# Reading the surface of TsaE with a minibinder

The surface we are looking at is mostly loops, with short stretches of helix and strand, and it mixes hydrophobic side chains with charged groups and exposed backbone. It belongs to TsaE, a tRNA threonylcarbamoyladenosine biosynthesis protein from Micrococcales, and a helical binder of 87 residues covers it.

Here is the target: MSHANDQSPSTRPQKAELDVQLGSPEATARVAHALAGNLRSGDLVVLTGELGAGKTTFTRALGDGLGVRGAVISPTFVLSRIHPNDSDGARPGGPDLVHVDAYRLSSPEEVDDLDLEYTMDRSVTVVEWGRDLVEHLSDSRVEITLIRSQGSDAPLVEGEEEDRDPRRAVISFMGDRWGEPEIEQLVHKIRAAAEE

And the starting binder: GRPYTEEELYIYEKLRDEWEAYVKPSGLTFEEFIDIFIESKSLIDFLKRLGLGYLLVYLQSPEAERNFQRQRRVLKERREEEERARR

The two are predicted to dock like this:
Amino acid sequence: MSHANDQSPSTRPQKAELDVQLGSPEATARVAHALAGNLRSGDLVVLTGELGAGKTTFTRALGDGLGVRGAVISPTFVLSRIHPNDSDGARPGGPDLVHVDAYRLSSPEEVDDLDLEYTMDRSVTVVEWGRDLVEHLSDSRVEITLIRSQGSDAPLVEGEEEDRDPRRAVISFMGDRWGEPEIEQLVHKIRAAAEE
Amino acid sequence: GRPYTEEELYIYEKLRDEWEAYVKPSGLTFEEFIDIFIESKSLIDFLKRLGLGYLLVYLQSPEAERNFQRQRRVLKERREEEERARR
């Protein structure tokens, strides 16, 4: 029989998409916080964008919105970090954050070696550089493409923190986790947060 | 000039994230932080020089040491190329 319902990880049905401008660090935080308020344990977020597009800045803001302990930074020298939920934070009893940097990984098999399945059911899992590597980990996901300002690479080496803030985000909700009417309310909330 | 490679930019981005999170409040500049990174003989040495030895429980593994040495070599070679170009 045919491939009438091709559920390969990269072809899950898109349920919603929005394209928002992030005109200030405050707008980035508001958008990330709005998204974080609707993330649950088991959710997968895939961040893409060129170097300097603000992937770690956005993940930090997501972590703030999830109420995790400690500073959220991209894993350096290891491939992943777990940021436990703070019982005194914004969402007591909510999910942990698992933050993965897949820059050096080249296949889904290498991702499987990280044993993420042991933490995903209690965590929001955010993967920088995860396109084409992590979609098999969940039936649903949020794909976020971050876009930087045009310009040279100098801000990556010598710039200030705000020079590395994202300027635009395309956010796509893939798979049945993101169903109506809740997805319509979420999209409205995120768009309103970007515009404030 | 000498355009940065993608790998060099990736490494700088990650090191700046670490510097901002753990080191900048101590008053050390990013340039000084990079100098220490290149000069350190190991990840353990690097963290101890920065007063961040308490992070070893989270960061130390054979994989982390290999990644540290790889990234250090990349930036050290870049620094040496810049020195040759100035001569």

Every structure and every shift in binding here is computed, and none has been checked by experiment.

At the start, the binder's first helix makes most of the contacts, while its later helices gather around target F77. Each round mutates the best design so far.

## Round 1: Y4T, E7D and E18R

Together, Y4T, E7D and E18R are computed to be strongly unfavorable. Beforehand, binder Y4 rests on target V157, E7 grazes target Y103, and E18 lies against target I73 and hydrogen-bonds to T76. The mutant cannot be placed reliably, so we cannot tell which change does the damage.

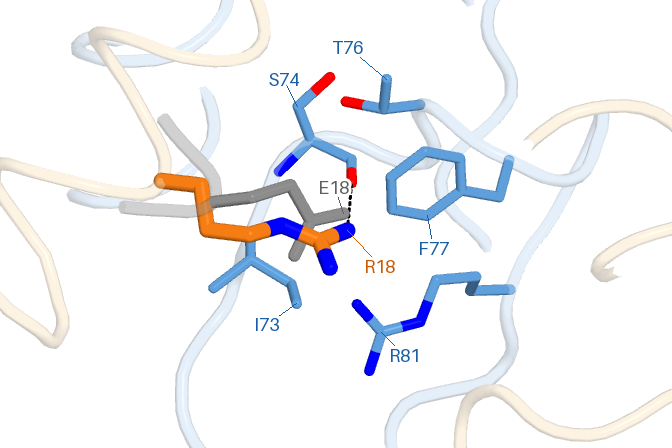
E18R near target I73, T76 and F77, with the old side chain gray, the new one orange and target residues blue. Throughout, dashed lines are the polar contacts of just the one model drawn; the discussion ignores those that don't recur across predictions.

## Round 2: Y4V and E18L

With Y4V and E18L, predicted affinity is lower. Valine in the binder's opening loop loses target V157. Leucine gives up the hydrogen bond to target T76 and only brushes that patch, apparently offering little in exchange.

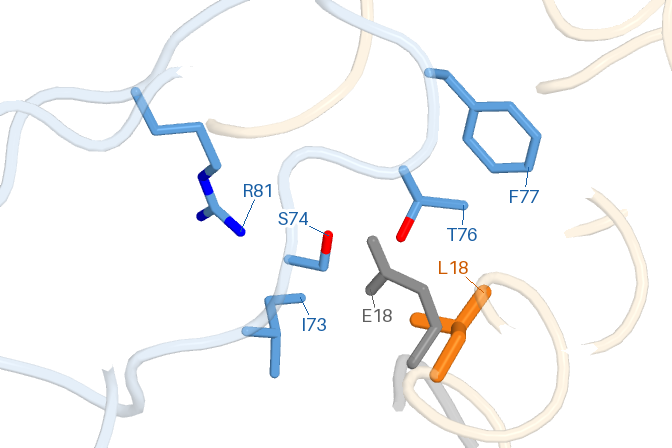
E18L beside target I73, T76 and F77.

## Round 3: K14M and E18N

K14M and E18N come out far behind in the prediction. Binder K14 normally forms salt bridges with target D101 and E128 and hydrogen bonds with T56 and S74. Methionine lacks that charged tip, a plausible cause, although position 18 also changes and no dependable structure emerges.

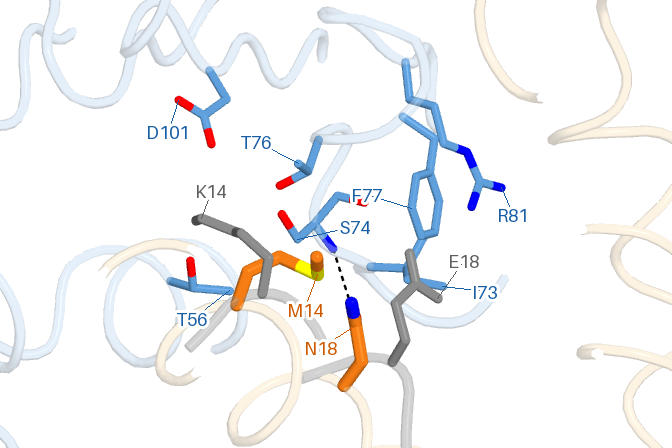
K14M and E18N among target T56, S74, T76 and D101.

## Round 4: Y4E and R16K

The predicted effect of Y4E with R16K is negative. From the first helix, R16 hydrogen-bonds to the target backbone at V157 and G159. Lysine keeps the charge but holds no lasting contact, suggesting that arginine's branched tip matters. The glutamate also loses target V157, so the blame may be shared.

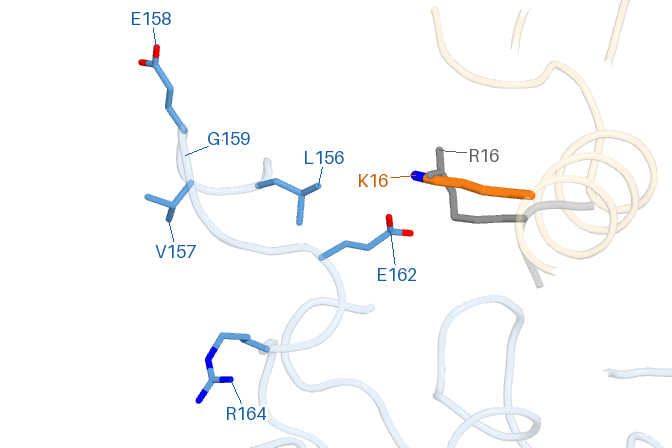
R16K facing target V157, E158 and G159.

## Round 5: Y10P and F30A

Predicted affinity is much lower with Y10P and F30A, and the binder's placement becomes uncertain. Binder Y10 nestles against target L51 and Y103 and hydrogen-bonds to D101, whereas binder F30 only skims target V157. Proline removes the tyrosine ring and probably distorts the first helix too.

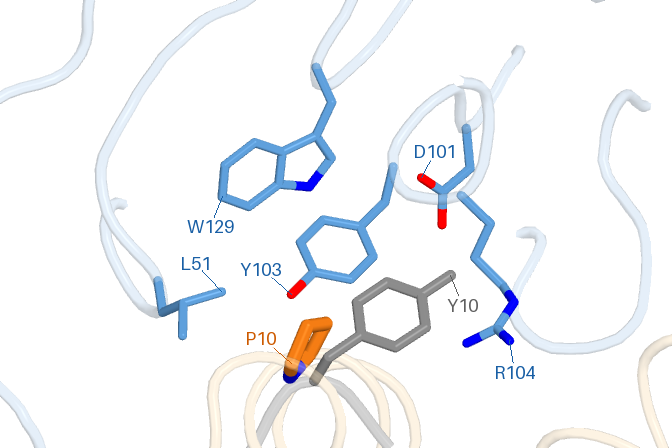
Y10P near target L51, D101 and Y103.

## Round 6: E6D and D17N

E6D and D17N come out ahead in the prediction, and we keep both. In the first helix, the shorter D6 draws back from target L51 and Y103. Binder N17 retains the hydrogen bond to target T56, loses a salt bridge to R164 and gains a backbone hydrogen bond with R60. Next door, binder R16 bonds to more target backbone and escapes the like charge of target R164, so the benefit may be indirect.

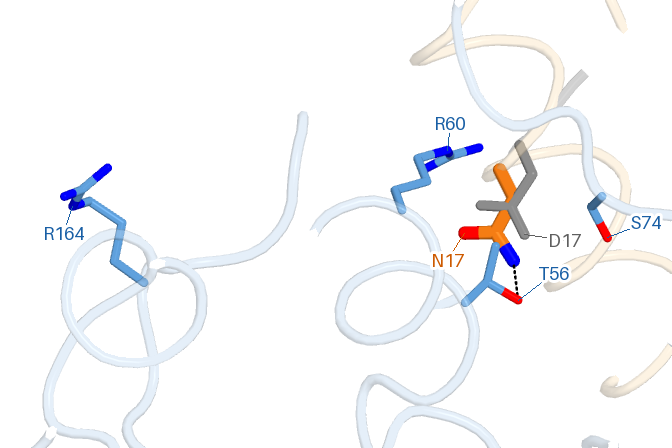
D17N with target T56, R60 and R164.

## Round 7: E31H, L59Y and R70W

For E31H, L59Y and R70W, the predicted effect is positive, and all are carried forward. In the fourth helix, where leucine hardly reaches target V78, tyrosine meets F77, V78 and R81, hydrogen-bonding to the last. In the fifth, tryptophan lies against target R104, replacing a likely repulsion between arginines. Binder H31 just grazes target E160. Credit goes to the group.

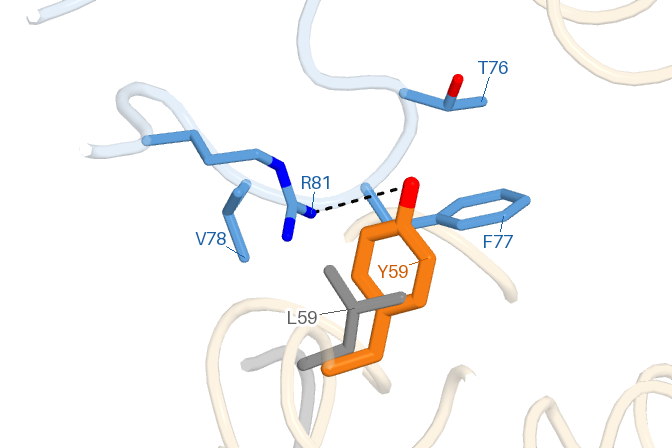
L59Y beside target F77, V78 and R81.

## Round 8: Y4F and Y59F

Y4F and Y59F are computed to be unfavorable. Each removes a hydroxyl. Binder F4 still covers target V157, but F59 loses target V78 and the hydrogen bond to R81, keeping only F77. That points toward position 59 without isolating it.

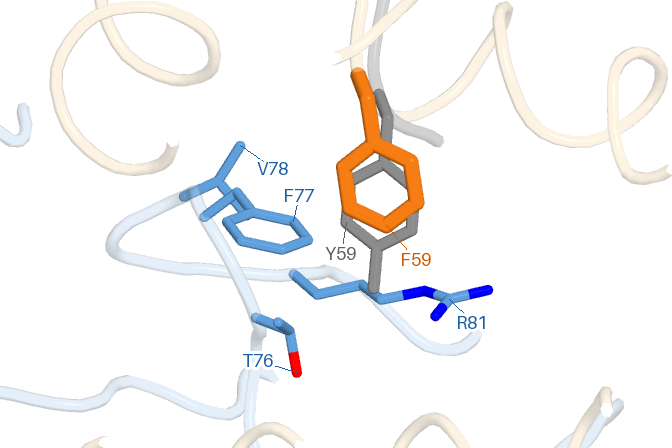
Y59F near target F77, V78 and R81.

## Round 9: E7D and E18F

Predicted affinity is higher with E7D and E18F, so both stay. Binder D7 turns a glancing contact with target Y103 into hydrogen bonds. Binder F18 surrenders the hydrogen bond to target T76 but spreads across I73, T76 and F77. A broad ring may fill space that leucine only brushes, though the accompanying mutations differ.

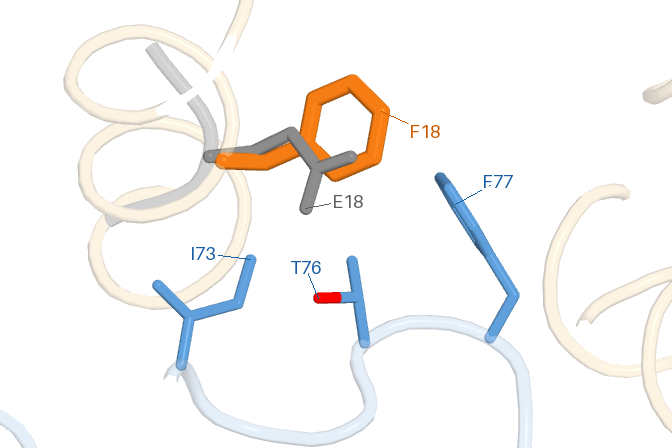
E18F against target I73, T76 and F77.

## Round 10: L9E and E63L

L9E and E63L have a strongly negative predicted effect. Binder L9 sits among target L51, D153 and L156, where a negative charge seems poorly suited, and glutamate keeps only a faint touch on L51. In the fifth helix, L63 still meets target L79, but loses glutamate's hydrogen bond to that backbone and its contact with V78.

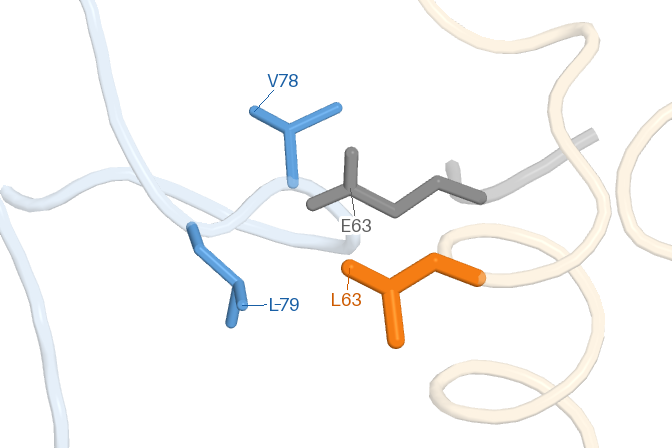
E63L next to target V78 and L79.

## Round 11: L15Y and E63D

The prediction puts L15Y with E63D far behind. Binder Y15 adds target T76 to its contact with F77, but D63 loses target V78 and L79. Aspartate may be too short to reach that backbone. The whole binder also shifts, shedding backbone hydrogen bonds with target Y103, and the bulkier tyrosine could contribute.

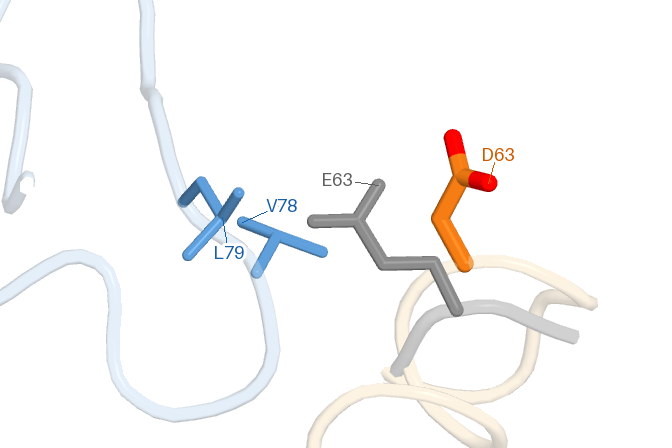
E63D alongside target V78 and L79.

## Round 12: Y59F and A64M

With Y59F and A64M, predicted affinity is far lower. By now, binder Y59 hydrogen-bonds to the backbone of target P75, which a phenylalanine side chain cannot do. Binder F59 trades target V78 for I73, while M64 extends from target F77 onto V78. The missing hydroxyl and crowding are both plausible causes.

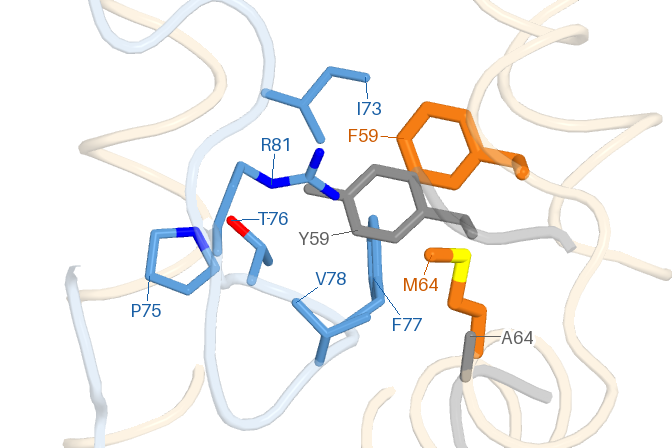
Y59F and A64M around target I73, P75, F77 and V78.

## Round 13: D6R and A64V

D6R and A64V come out behind in the prediction. Arginine leans on target Y103 but loses the backbone hydrogen bond there. Valine meets target F77 just as alanine does, yet binder Y59 loses its bond to target P75 and K14 its salt bridge to target E128. Perhaps extra bulk at position 64 disturbs the fit.

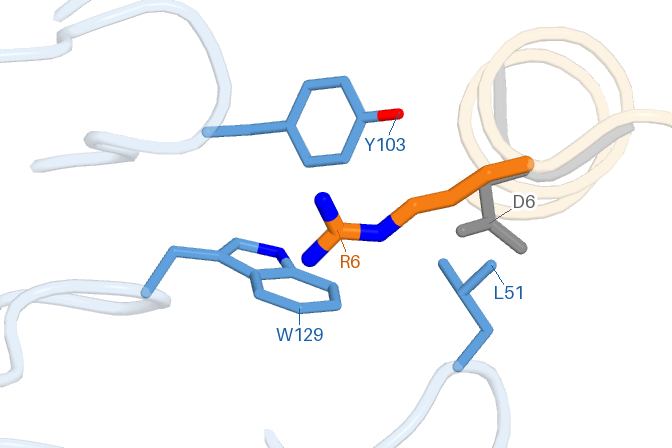
D6R near target L51, Y103 and W129.

## Round 14: D6M and Q60N

D6M and Q60N are computed to be favorable, and we carry both forward. Methionine exchanges the backbone hydrogen bond with target Y103 for hydrophobic contact with L51 and Y103, and binder E13 now meets target L51 too. Position 60, in a binder loop, has no lasting contact either way, making methionine the likelier contributor.

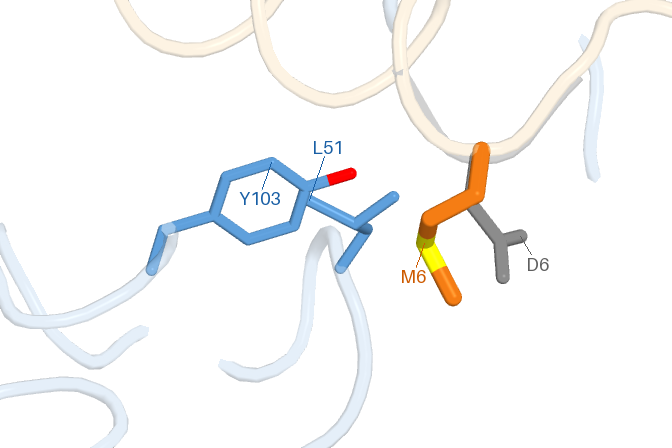
D6M beside target L51 and Y103.

## Round 15: R16Y, Y59P and N67G

The predicted effect of R16Y, Y59P and N67G is strongly negative. Each original side chain hydrogen-bonds to target backbone: arginine at L156 and G159, tyrosine at P75, asparagine at F77. Proline and glycine may also weaken their helices, but without a trustworthy structure we cannot separate these causes.

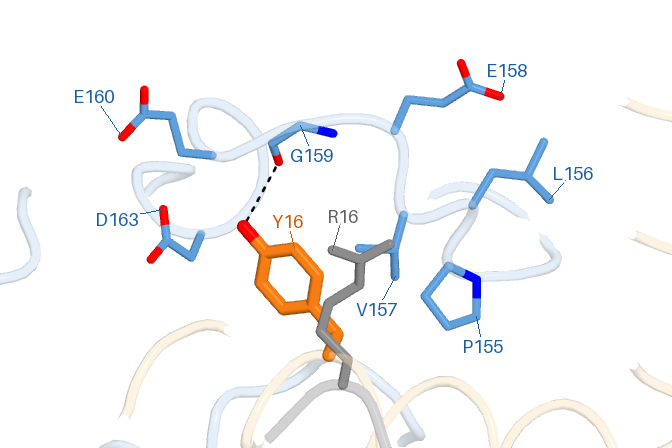
R16Y near target L156, V157 and G159.

## Round 16: E13R and F37D

E13R and F37D fall far behind in the prediction, with no reliable placement. Binder E13 fits against target L51 and L156 and hydrogen-bonds to the G52 backbone, while binder F37, in the second helix, touches target F77. Reversing one charge and putting another beside an aromatic ring could each be costly.

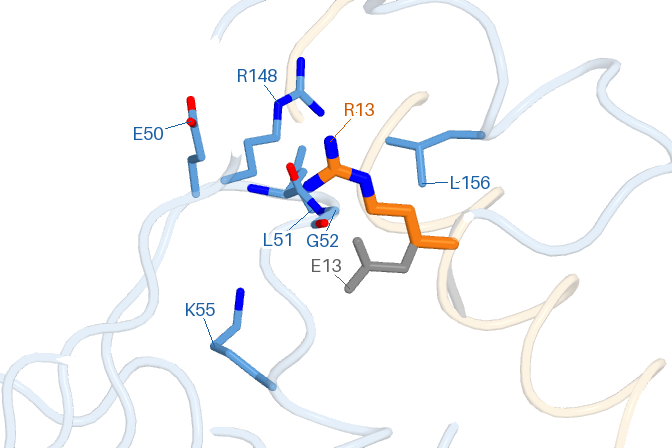
E13R laid onto the earlier design's pose, near target L51, G52, K55 and L156.

## What this target wants

The overall best design comes from round 14, with predicted affinity far higher than at the start. It carries E6M, E7D, D17N, E18F, E31H, L59Y, Q60N and R70W.

Its sequence is: GRPYTMDELYIYEKLRNFWEAYVKPSGLTFHEFIDIFIESKSLIDFLKRLGLGYLLVYYNSPEAERNFQWQRRVLKERREEEERARR

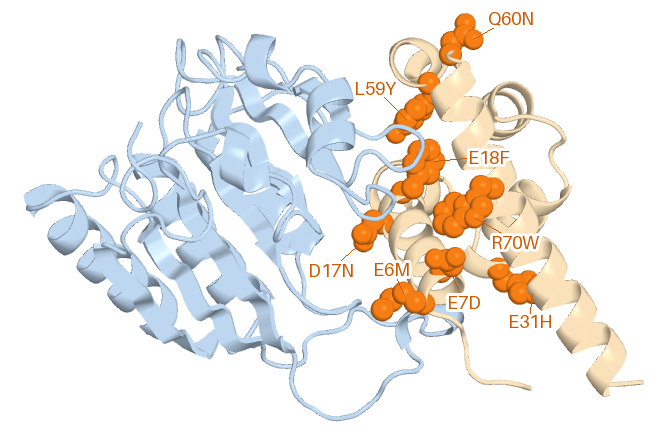
The final complex, with the target pale blue, the binder pale orange and side chains that differ from the start as orange spheres.

Because mutations come in groups, each positional preference is an inference. The predictions favor a hydrophobic enclosure around target F77, including binder L15, F18, F37, Y59, F68 and a small A64. They also favor nonpolar M6 and L9 by target L51, a short hydrogen-bonding D7 by target Y103, neutral N17 by target T56, and aromatic W70 against target R104.

Among polar contacts, they favor keeping binder K14 between target D101 and E128, and binder Y10 bonded to target D101. Binder E13, R16, Y59, E63 and N67 supply side chains with the reach and shape to hydrogen-bond to target backbone.

They disfavor proline in the helices, charge at binder positions 9 and 37, and extra bulk at 64. Even conservative swaps such as R16K, Y59F and E63D appear only in designs that fall behind, so the predictions favor preserving the exact group that makes each of those bonds.